# Nanobody variants against a Clostridium perfringens phage head-tail adaptor

An arginine flanked by lysines on a short strand marks this site on the phage head-tail adaptor of Clostridium perfringens. The binder is a 125-residue nanobody whose CDR3 runs alongside that strand. Every structure and effect on binding described here comes from computation, not from experiment.

Target sequence: MKINPRELRYTIEIKRLVKADSSLKDDEYKVIRKCKAKVKMLGGNEFIKADAVNLKQTANFIIRRSKQYTPQNTDIIIFRGKQFNIDYINELPDIGDYIELRGVII

Starting design: QVQLVESGGGLVQAGGSLRLSCAASGSVSSIYDAGWYRQAPGKQRELVAAISSPGSTNYADSVKGRFTISRGNAKNTVYLQMNSLSVEDTAVYYCAANVILLTDDDDDLIYSRYWGQGTQVTVSS

In silico complex, binder last:
Amino acid sequence: MKINPRELRYTIEIKRLVKADSSLKDDEYKVIRKCKAKVKMLGGNEFIKADAVNLKQTANFIIRRSKQYTPQNTDIIIFRGKQFNIDYINELPDIGDYIELRGVII
Amino acid sequence: QVQLVESGGGLVQAGGSLRLSCAASGSVSSIYDAGWYRQAPGKQRELVAAISSPGSTNYADSVKGRFTISRGNAKNTVYLQMNSLSVEDTAVYYCAANVILLTDDDDDLIYSRYWGQGTQVTVSS
């Protein structure tokens, strides 16, 4: 996969469930990263197969790698006000300084 | 590498005042939001005061009107001014904050939460 840095033009937020710091609070999702991403919406027509009843709006997100962020499958992506669960993470060395996240709309 | 360091604790007589400081050190751009918590012996840790990124504050009922949380001139410091102290305020006080880490890209904001080690406040009668 070849990544053109100029294509990372959209802003996303990544949220992670953070354990409550008091017995009077519930655990909650908090923003842990806000960054530029390459976003490719993988709409229903591109993924419609014989089992279309399971079709969900999906997107691929390409972000820069950071030593300060290790992706987790339980992280949530916010893009244009929509929330996506991460169902696939690609950190293989062949994409170098980038991380690929596939999100499925919640 | 990032640390929150509390200071300003100590022994004070009832009716007195103390000012606690919390400074973020290391690879930190700024404190995004912060809170002061306290834990007295035999009790659960409780939130005392919080300050949000836009500057809104929130206080426990037991300290309203007596304590004030504020930001320092530097973006990496918060304070707790504690007035009219009583023996019930005796506790270990902790700073907790979400900080924005230093990165090489202004458009890449990474948030991380840290706790300080705590500072003892003892109020004598």

Numbering is sequential along each chain and follows no antibody scheme. Residues belong to the binder unless marked as the target's. At the start, D108, I110 and Y111 surround the arginine, target R33, while Y37 and R113 meet target D21 in a nearby loop. Each round mutates the working design, meaning the best variant so far, and is compared with it.

## Round 1: I110→E

In a word, the prediction for I110→E is worse, and by a wide margin. I110 in CDR3 rests against target R33 and Q68, and with glutamate there the nanobody has no reliable modelled pose. An acid beside an arginine looks attractive, but this position probably needs a nonpolar side chain to cover the arginine's hydrocarbon stem.

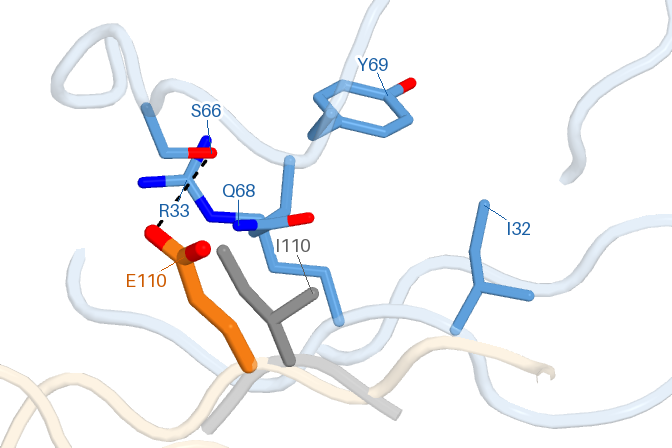
I110→E, with the old side chain in gray, the new one in orange, and target I32, R33, S66, Q68 and Y69 in blue. Only one of the repeated predictions is pictured each time, with dashes for its possible hydrogen bonds; the text follows the consensus of the predictions, so the two can differ.

## Round 2: L109→G

Predicted affinity class for L109→G: severely compromised. L109 makes a backbone-to-backbone hydrogen bond with target K34 and also lies against that residue. The variant cannot be placed with confidence. Glycine has the atoms for the bond, but its flexibility may unsettle the extended shape that strand pairing requires.

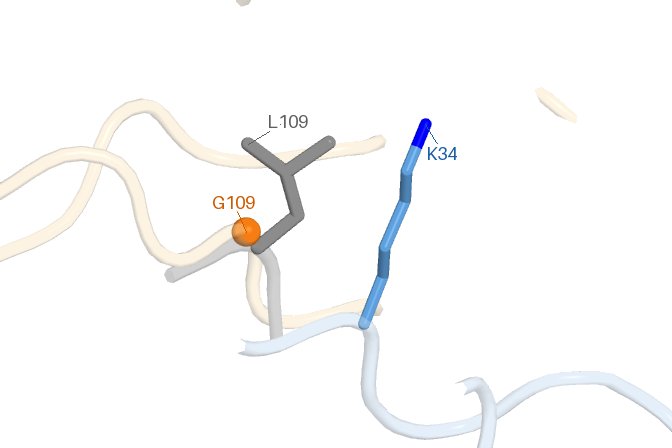
L109→G beside target K34.

## Round 3: L109→Y + I110→A

Grafting L109→Y + I110→A onto the working design greatly loosens its predicted grip. The original pair touches target R33, K34 and Q68, and the new pair yields no dependable pose. Alanine may be too small to replace isoleucine, though the tyrosine could also contribute.

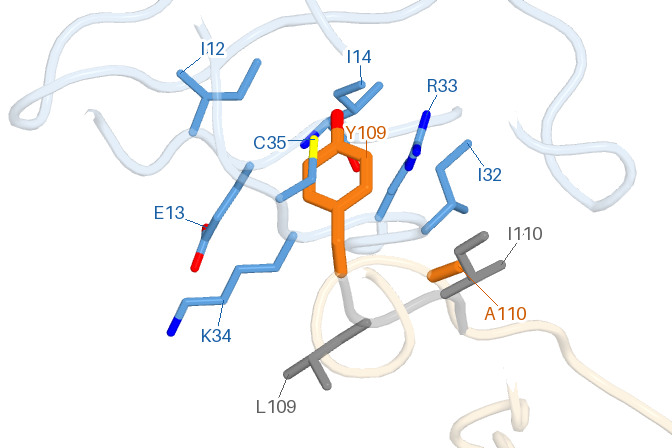
L109→Y + I110→A, laid onto the earlier design's pose, near target I32, R33, K34 and C35.

## Round 4: T103→V

The short verdict on T103→V is much worse predicted binding. T103 in CDR3 only grazes target Q68, yet replacing its hydroxyl with a methyl group leaves the binding mode uncertain. The contacts do not explain so large an effect.

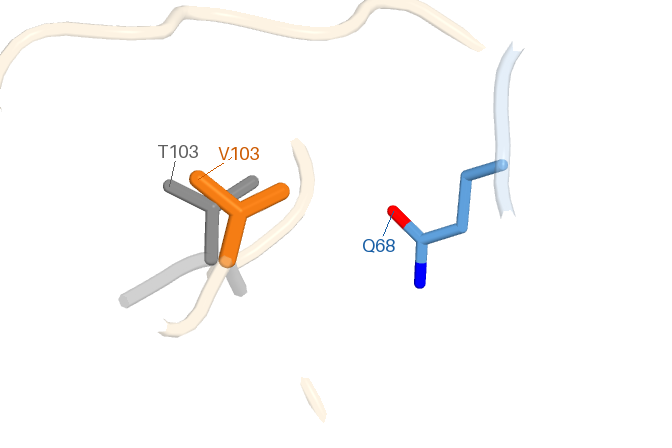
T103→V near target Q68.

## Round 5: D107→G + L109→I

Expected affinity for D107→G + L109→I: sharply reduced. D107 lies against target K36 and L109 pairs with target K34, and no trustworthy pose remains after the change. Glycine removes an acid near two lysines and may slacken the loop, but its effect cannot be separated from that of the isoleucine.

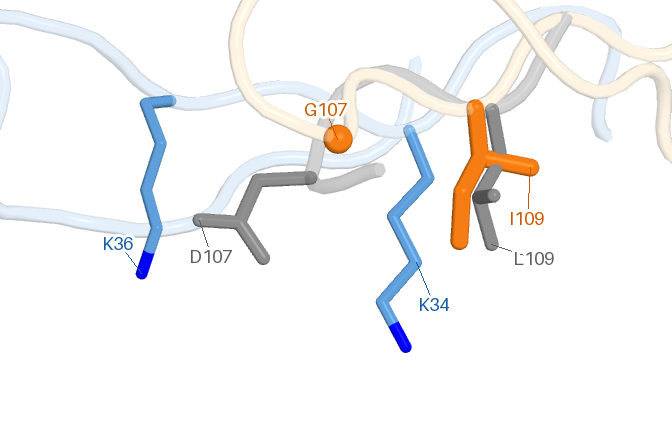
D107→G + L109→I with target K34 and K36.

## Round 6: L109→E

Putting L109→E into the working design leaves its predicted grip about the same. E109 keeps the backbone hydrogen bond to target K34 but loses leucine's side-chain packing. Set beside the glycine result, this suggests that holding the backbone in shape matters more here than hydrophobic contact. The mutation is not carried forward.

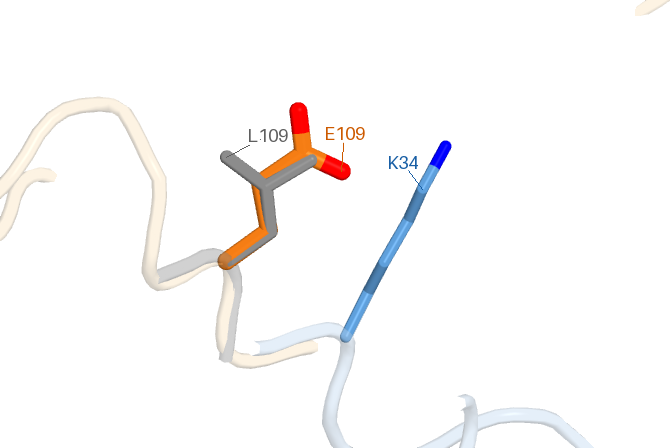
L109→E beside target K34.

## Round 7: D33→E + S112→K

In a word, the prediction for D33→E + S112→K is better. Neither position 33 in CDR1 nor position 112 in CDR3 touches the target consistently, before or after. The contacts therefore do not account for the gain, and neither mutation can take the credit alone. Both enter the working design.

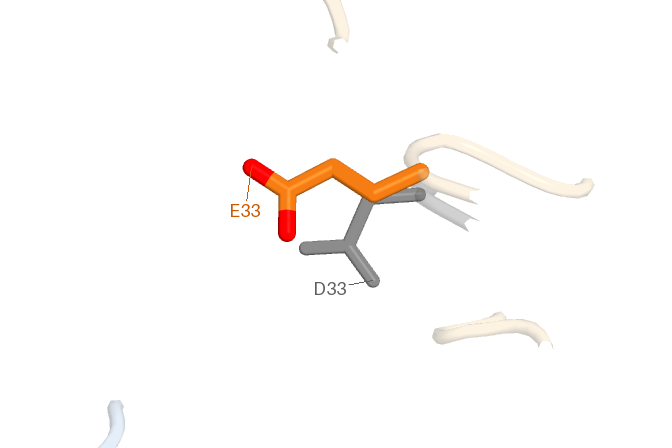
D33→E, with no target residue close enough to be drawn.

## Round 8: I110→N + Y111→L

Predicted affinity class for I110→N + Y111→L: severely compromised. Y111 spreads across target V31, I32 and R33 and pairs its backbone with that of target I32, while I110 covers target R33 and Q68. The variant has no convincing pose. Making one side chain polar and shrinking the other probably strips away much of this packing.

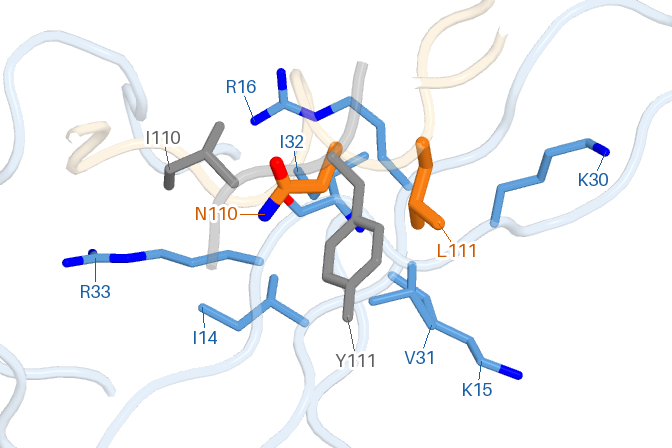
I110→N + Y111→L, laid onto the earlier design's pose, near target K30, V31, I32 and R33.

## Round 9: L109→Y + I110→T

Adding L109→Y + I110→T greatly weakens the working design's modelled hold. The contacts with target R33, K34 and Q68 give way to an uncertain placement. Threonine branches like isoleucine but is shorter and more polar, which may suit the site poorly. As in round 3, the tyrosine could share the blame.

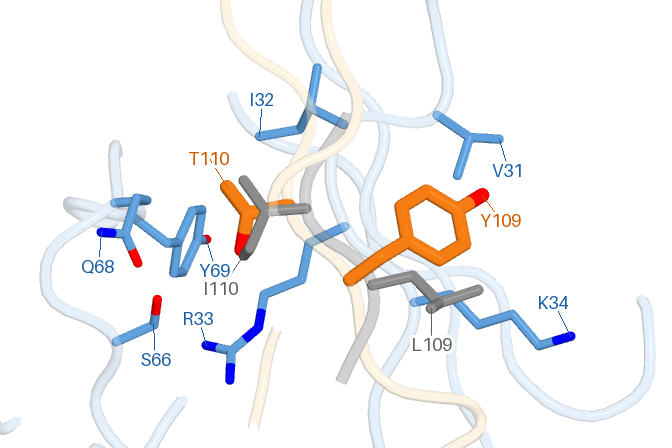
L109→Y + I110→T with target residues including R33, K34 and Q68.

## Round 10: L101→F + Y111→A

Summed up briefly, L101→F + Y111→A is predicted to be far worse. L101 leans on target Q68 and Y111 on target V31, I32 and R33, whereas the variant finds no clear position. Losing the tyrosine ring is a plausible cause, although the bulkier F101 is not tested alone.

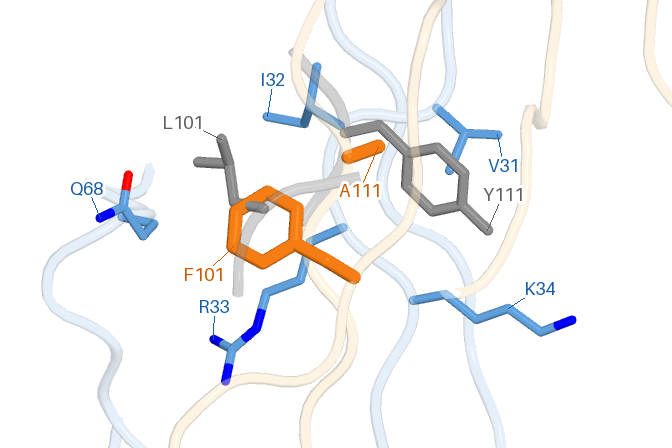
L101→F + Y111→A with target V31, I32, R33, K34 and Q68.

## Round 11: I110→Q

Computed affinity for I110→Q: sharply reduced. Isoleucine's packing against target R33 and Q68 again gives way to an unreliable pose. Glutamine is uncharged, so the glutamate result in round 1 is unlikely to reflect charge alone. Both point to a need for hydrophobic bulk.

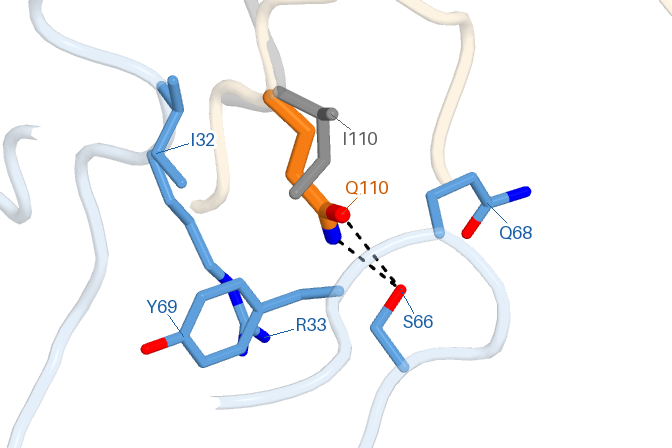
I110→Q among target I32, R33, S66, Q68 and Y69.

## Round 12: D108→V + L109→W

Grafting D108→V + L109→W onto the working design greatly loosens its predicted grip. D108 forms a salt bridge with target R33, which valine cannot do, and tryptophan puts a large ring where leucine meets target K34. Either change could be why the modelled complex is poorly defined.

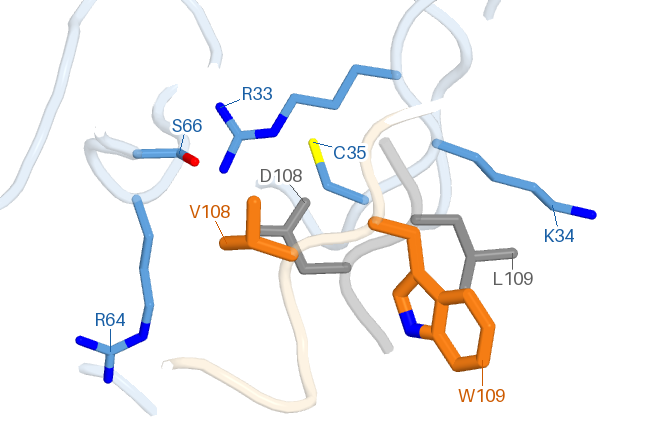
D108→V + L109→W, laid onto the earlier design's pose, near target R33, K34, C35, R64 and S66.

## Round 13: D108→L + L109→N

The short verdict on D108→L + L109→N is much worse predicted binding. The acid facing target R33 is again removed while the partner of target K34 changes, and no credible pose results. The lost salt bridge is the common thread with round 12, but neither round isolates it.

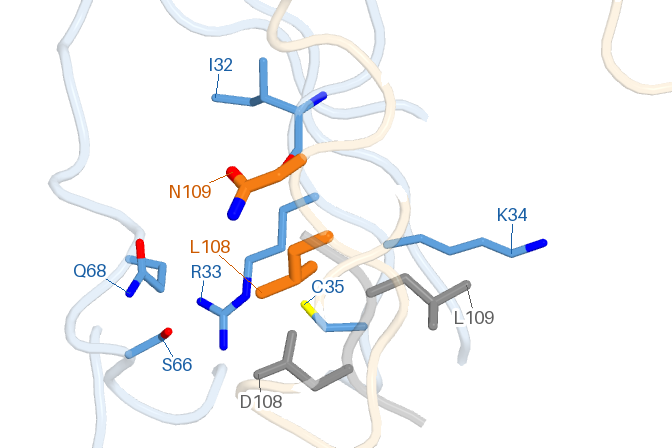
D108→L + L109→N, laid onto the earlier design's pose, near target R33, K34, S66 and Q68.

## Round 14: D106→P + R113→G

Predicted affinity class for D106→P + R113→G: improved. R113 gives up its salt bridge with target D21, and G113 makes no lasting contact. Elsewhere, Y32 in CDR1 now rests on target V31 and framework W115 on target D21.

Position 106 has no steady contact in either form. Proline may stiffen CDR3, or glycine may let neighbouring residues settle closer to the target, but their shares are unknown. Both mutations join the working design.

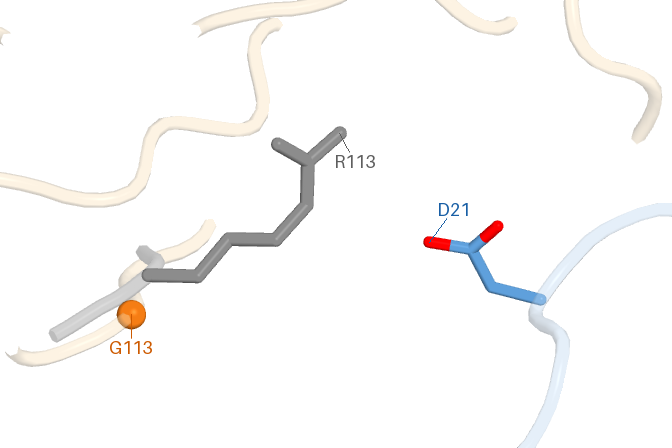
R113→G near target D21.

## Round 15: D107→E + D108→N

Adding D107→E + D108→N greatly weakens the working design's modelled hold. E107 still touches target K36, but N108 trades the salt bridge for hydrogen bonds to target R33 and S66. Farther away, Y32 loses target V31 and Y37 loses target D21. A neutral amide seems a poor substitute for the charge at 108, though the longer E107 may contribute.

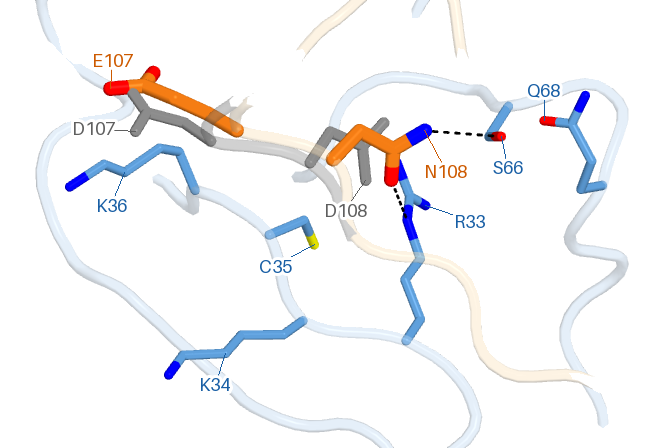
D107→E + D108→N with target residues including R33, K36 and S66.

## Round 16: D108→M

In a word, the prediction for D108→M is worse, and heavily so. The nanobody adopts a different pose, with methionine lying against target R33, Q68 and Y69 in place of the salt bridge. This single mutation is the clearest sign that nonpolar packing does not make up for the acid at 108.

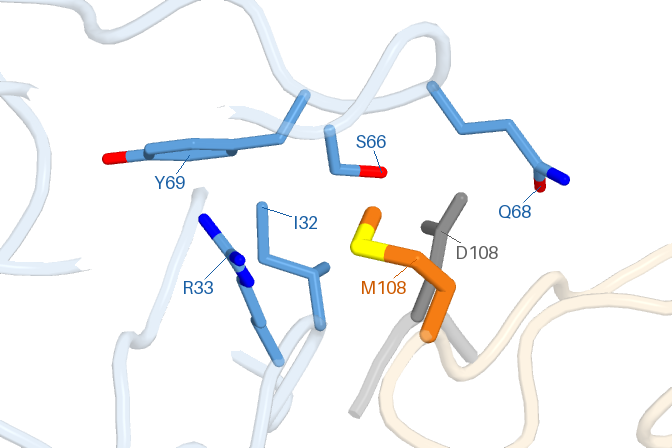
D108→M, with the old binder laid onto the new pose, near target R33, Q68 and Y69.

## Round 17: N98→Q

Expected affinity for N98→Q: improved. N98 in CDR3 only brushes target V31, whereas Q98 forms a hydrogen bond to its backbone. The extra methylene probably gives the same amide the reach it needs. K112 also gains a hydrogen bond and packing with target Q68. The working design takes on Q98.

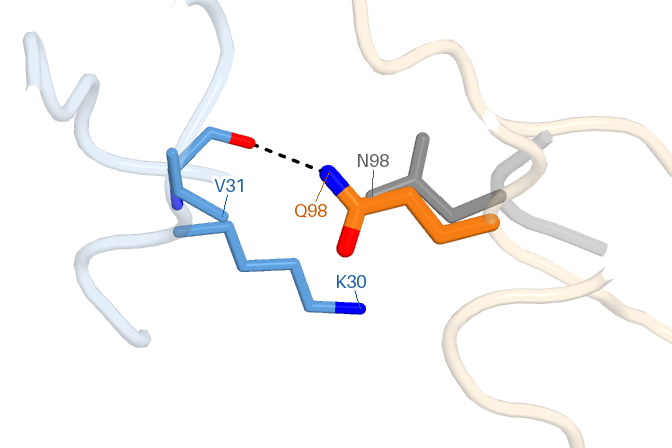
N98→Q beside target K30 and V31.

## Round 18: Y32→F + D108→K

Putting Y32→F + D108→K into the working design greatly loosens its predicted grip. Y32 touches target V31 and D108 pairs with target R33, but the variant cannot be positioned reliably. Phenylalanine keeps the ring, while lysine sets a positive charge against the arginine. Repulsion is the likelier cause, although it is not isolated here.

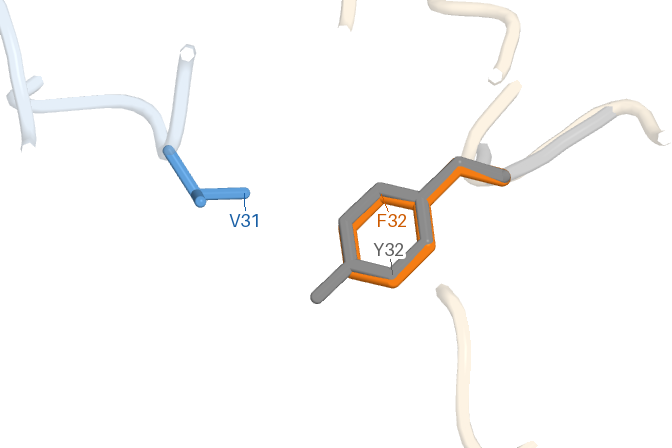
Y32→F, with the variant laid onto the earlier design's pose, beside target V31.

## Round 19: Y111→M

Summed up briefly, Y111→M is predicted to be far worse. Methionine keeps the contacts with target V31, I32 and R33, including the backbone hydrogen bond. However, L101 and K112 both lose hold of target Q68, while W115 gains a hydrogen bond to target D21. The rigid aromatic ring may brace CDR3 in a way that a flexible side chain cannot.

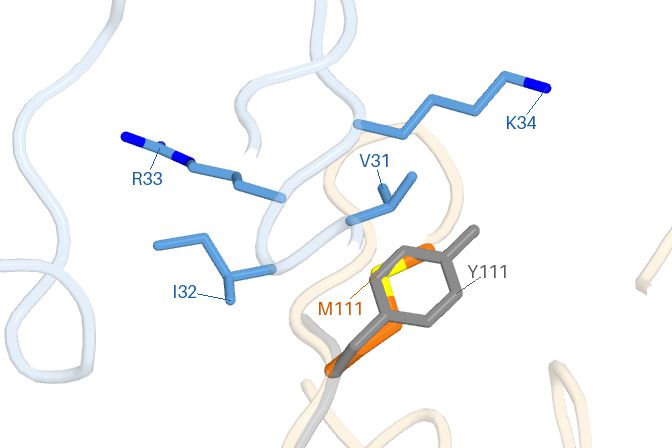
Y111→M against target V31, I32, R33 and K34.

## The final design and what the target wants

The best design overall is the one from round 17, carrying D33→E + N98→Q + D106→P + S112→K + R113→G. Its predicted binding is far better than that of the start.

Final design: QVQLVESGGGLVQAGGSLRLSCAASGSVSSIYEAGWYRQAPGKQRELVAAISSPGSTNYADSVKGRFTISRGNAKNTVYLQMNSLSVEDTAVYYCAAQVILLTDDPDDLIYKGYWGQGTQVTVSS

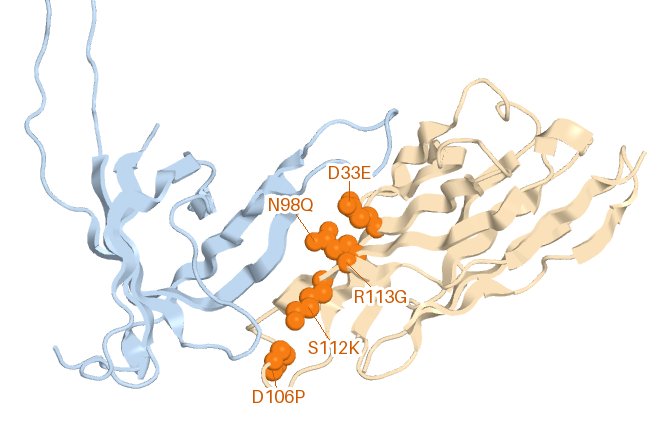
The whole final complex, with the target in pale blue, the binder in pale orange and the side chains that differ from the start as orange spheres.

The predictions favor a CDR3 that pairs with the target strand through the backbones of 109 and 111 and surrounds target R33 with three side chains: an acid at 108, a hydrophobic isoleucine at 110 and an aromatic tyrosine at 111. Position 109 accepts leucine or glutamate.

Around this core, they favor glutamine at 98 to reach the backbone of target V31. In the final model, Y32 also touches target V31, L101 and K112 hold target Q68, and D107 meets target K36. E33 forms a salt bridge with target K30, though it sits near the like charge of target E28. Framework Y37, Q44 and W115 engage target K25, S23 and D21, respectively. The gains from E33 with K112, and from P106 with G113, are shown only as pairs.

The predictions argue against polar side chains at 110, loss of the negative charge at 108, removal of the ring at 111 and glycine at 109. They also disfavor valine at 103, for reasons the contacts do not reveal.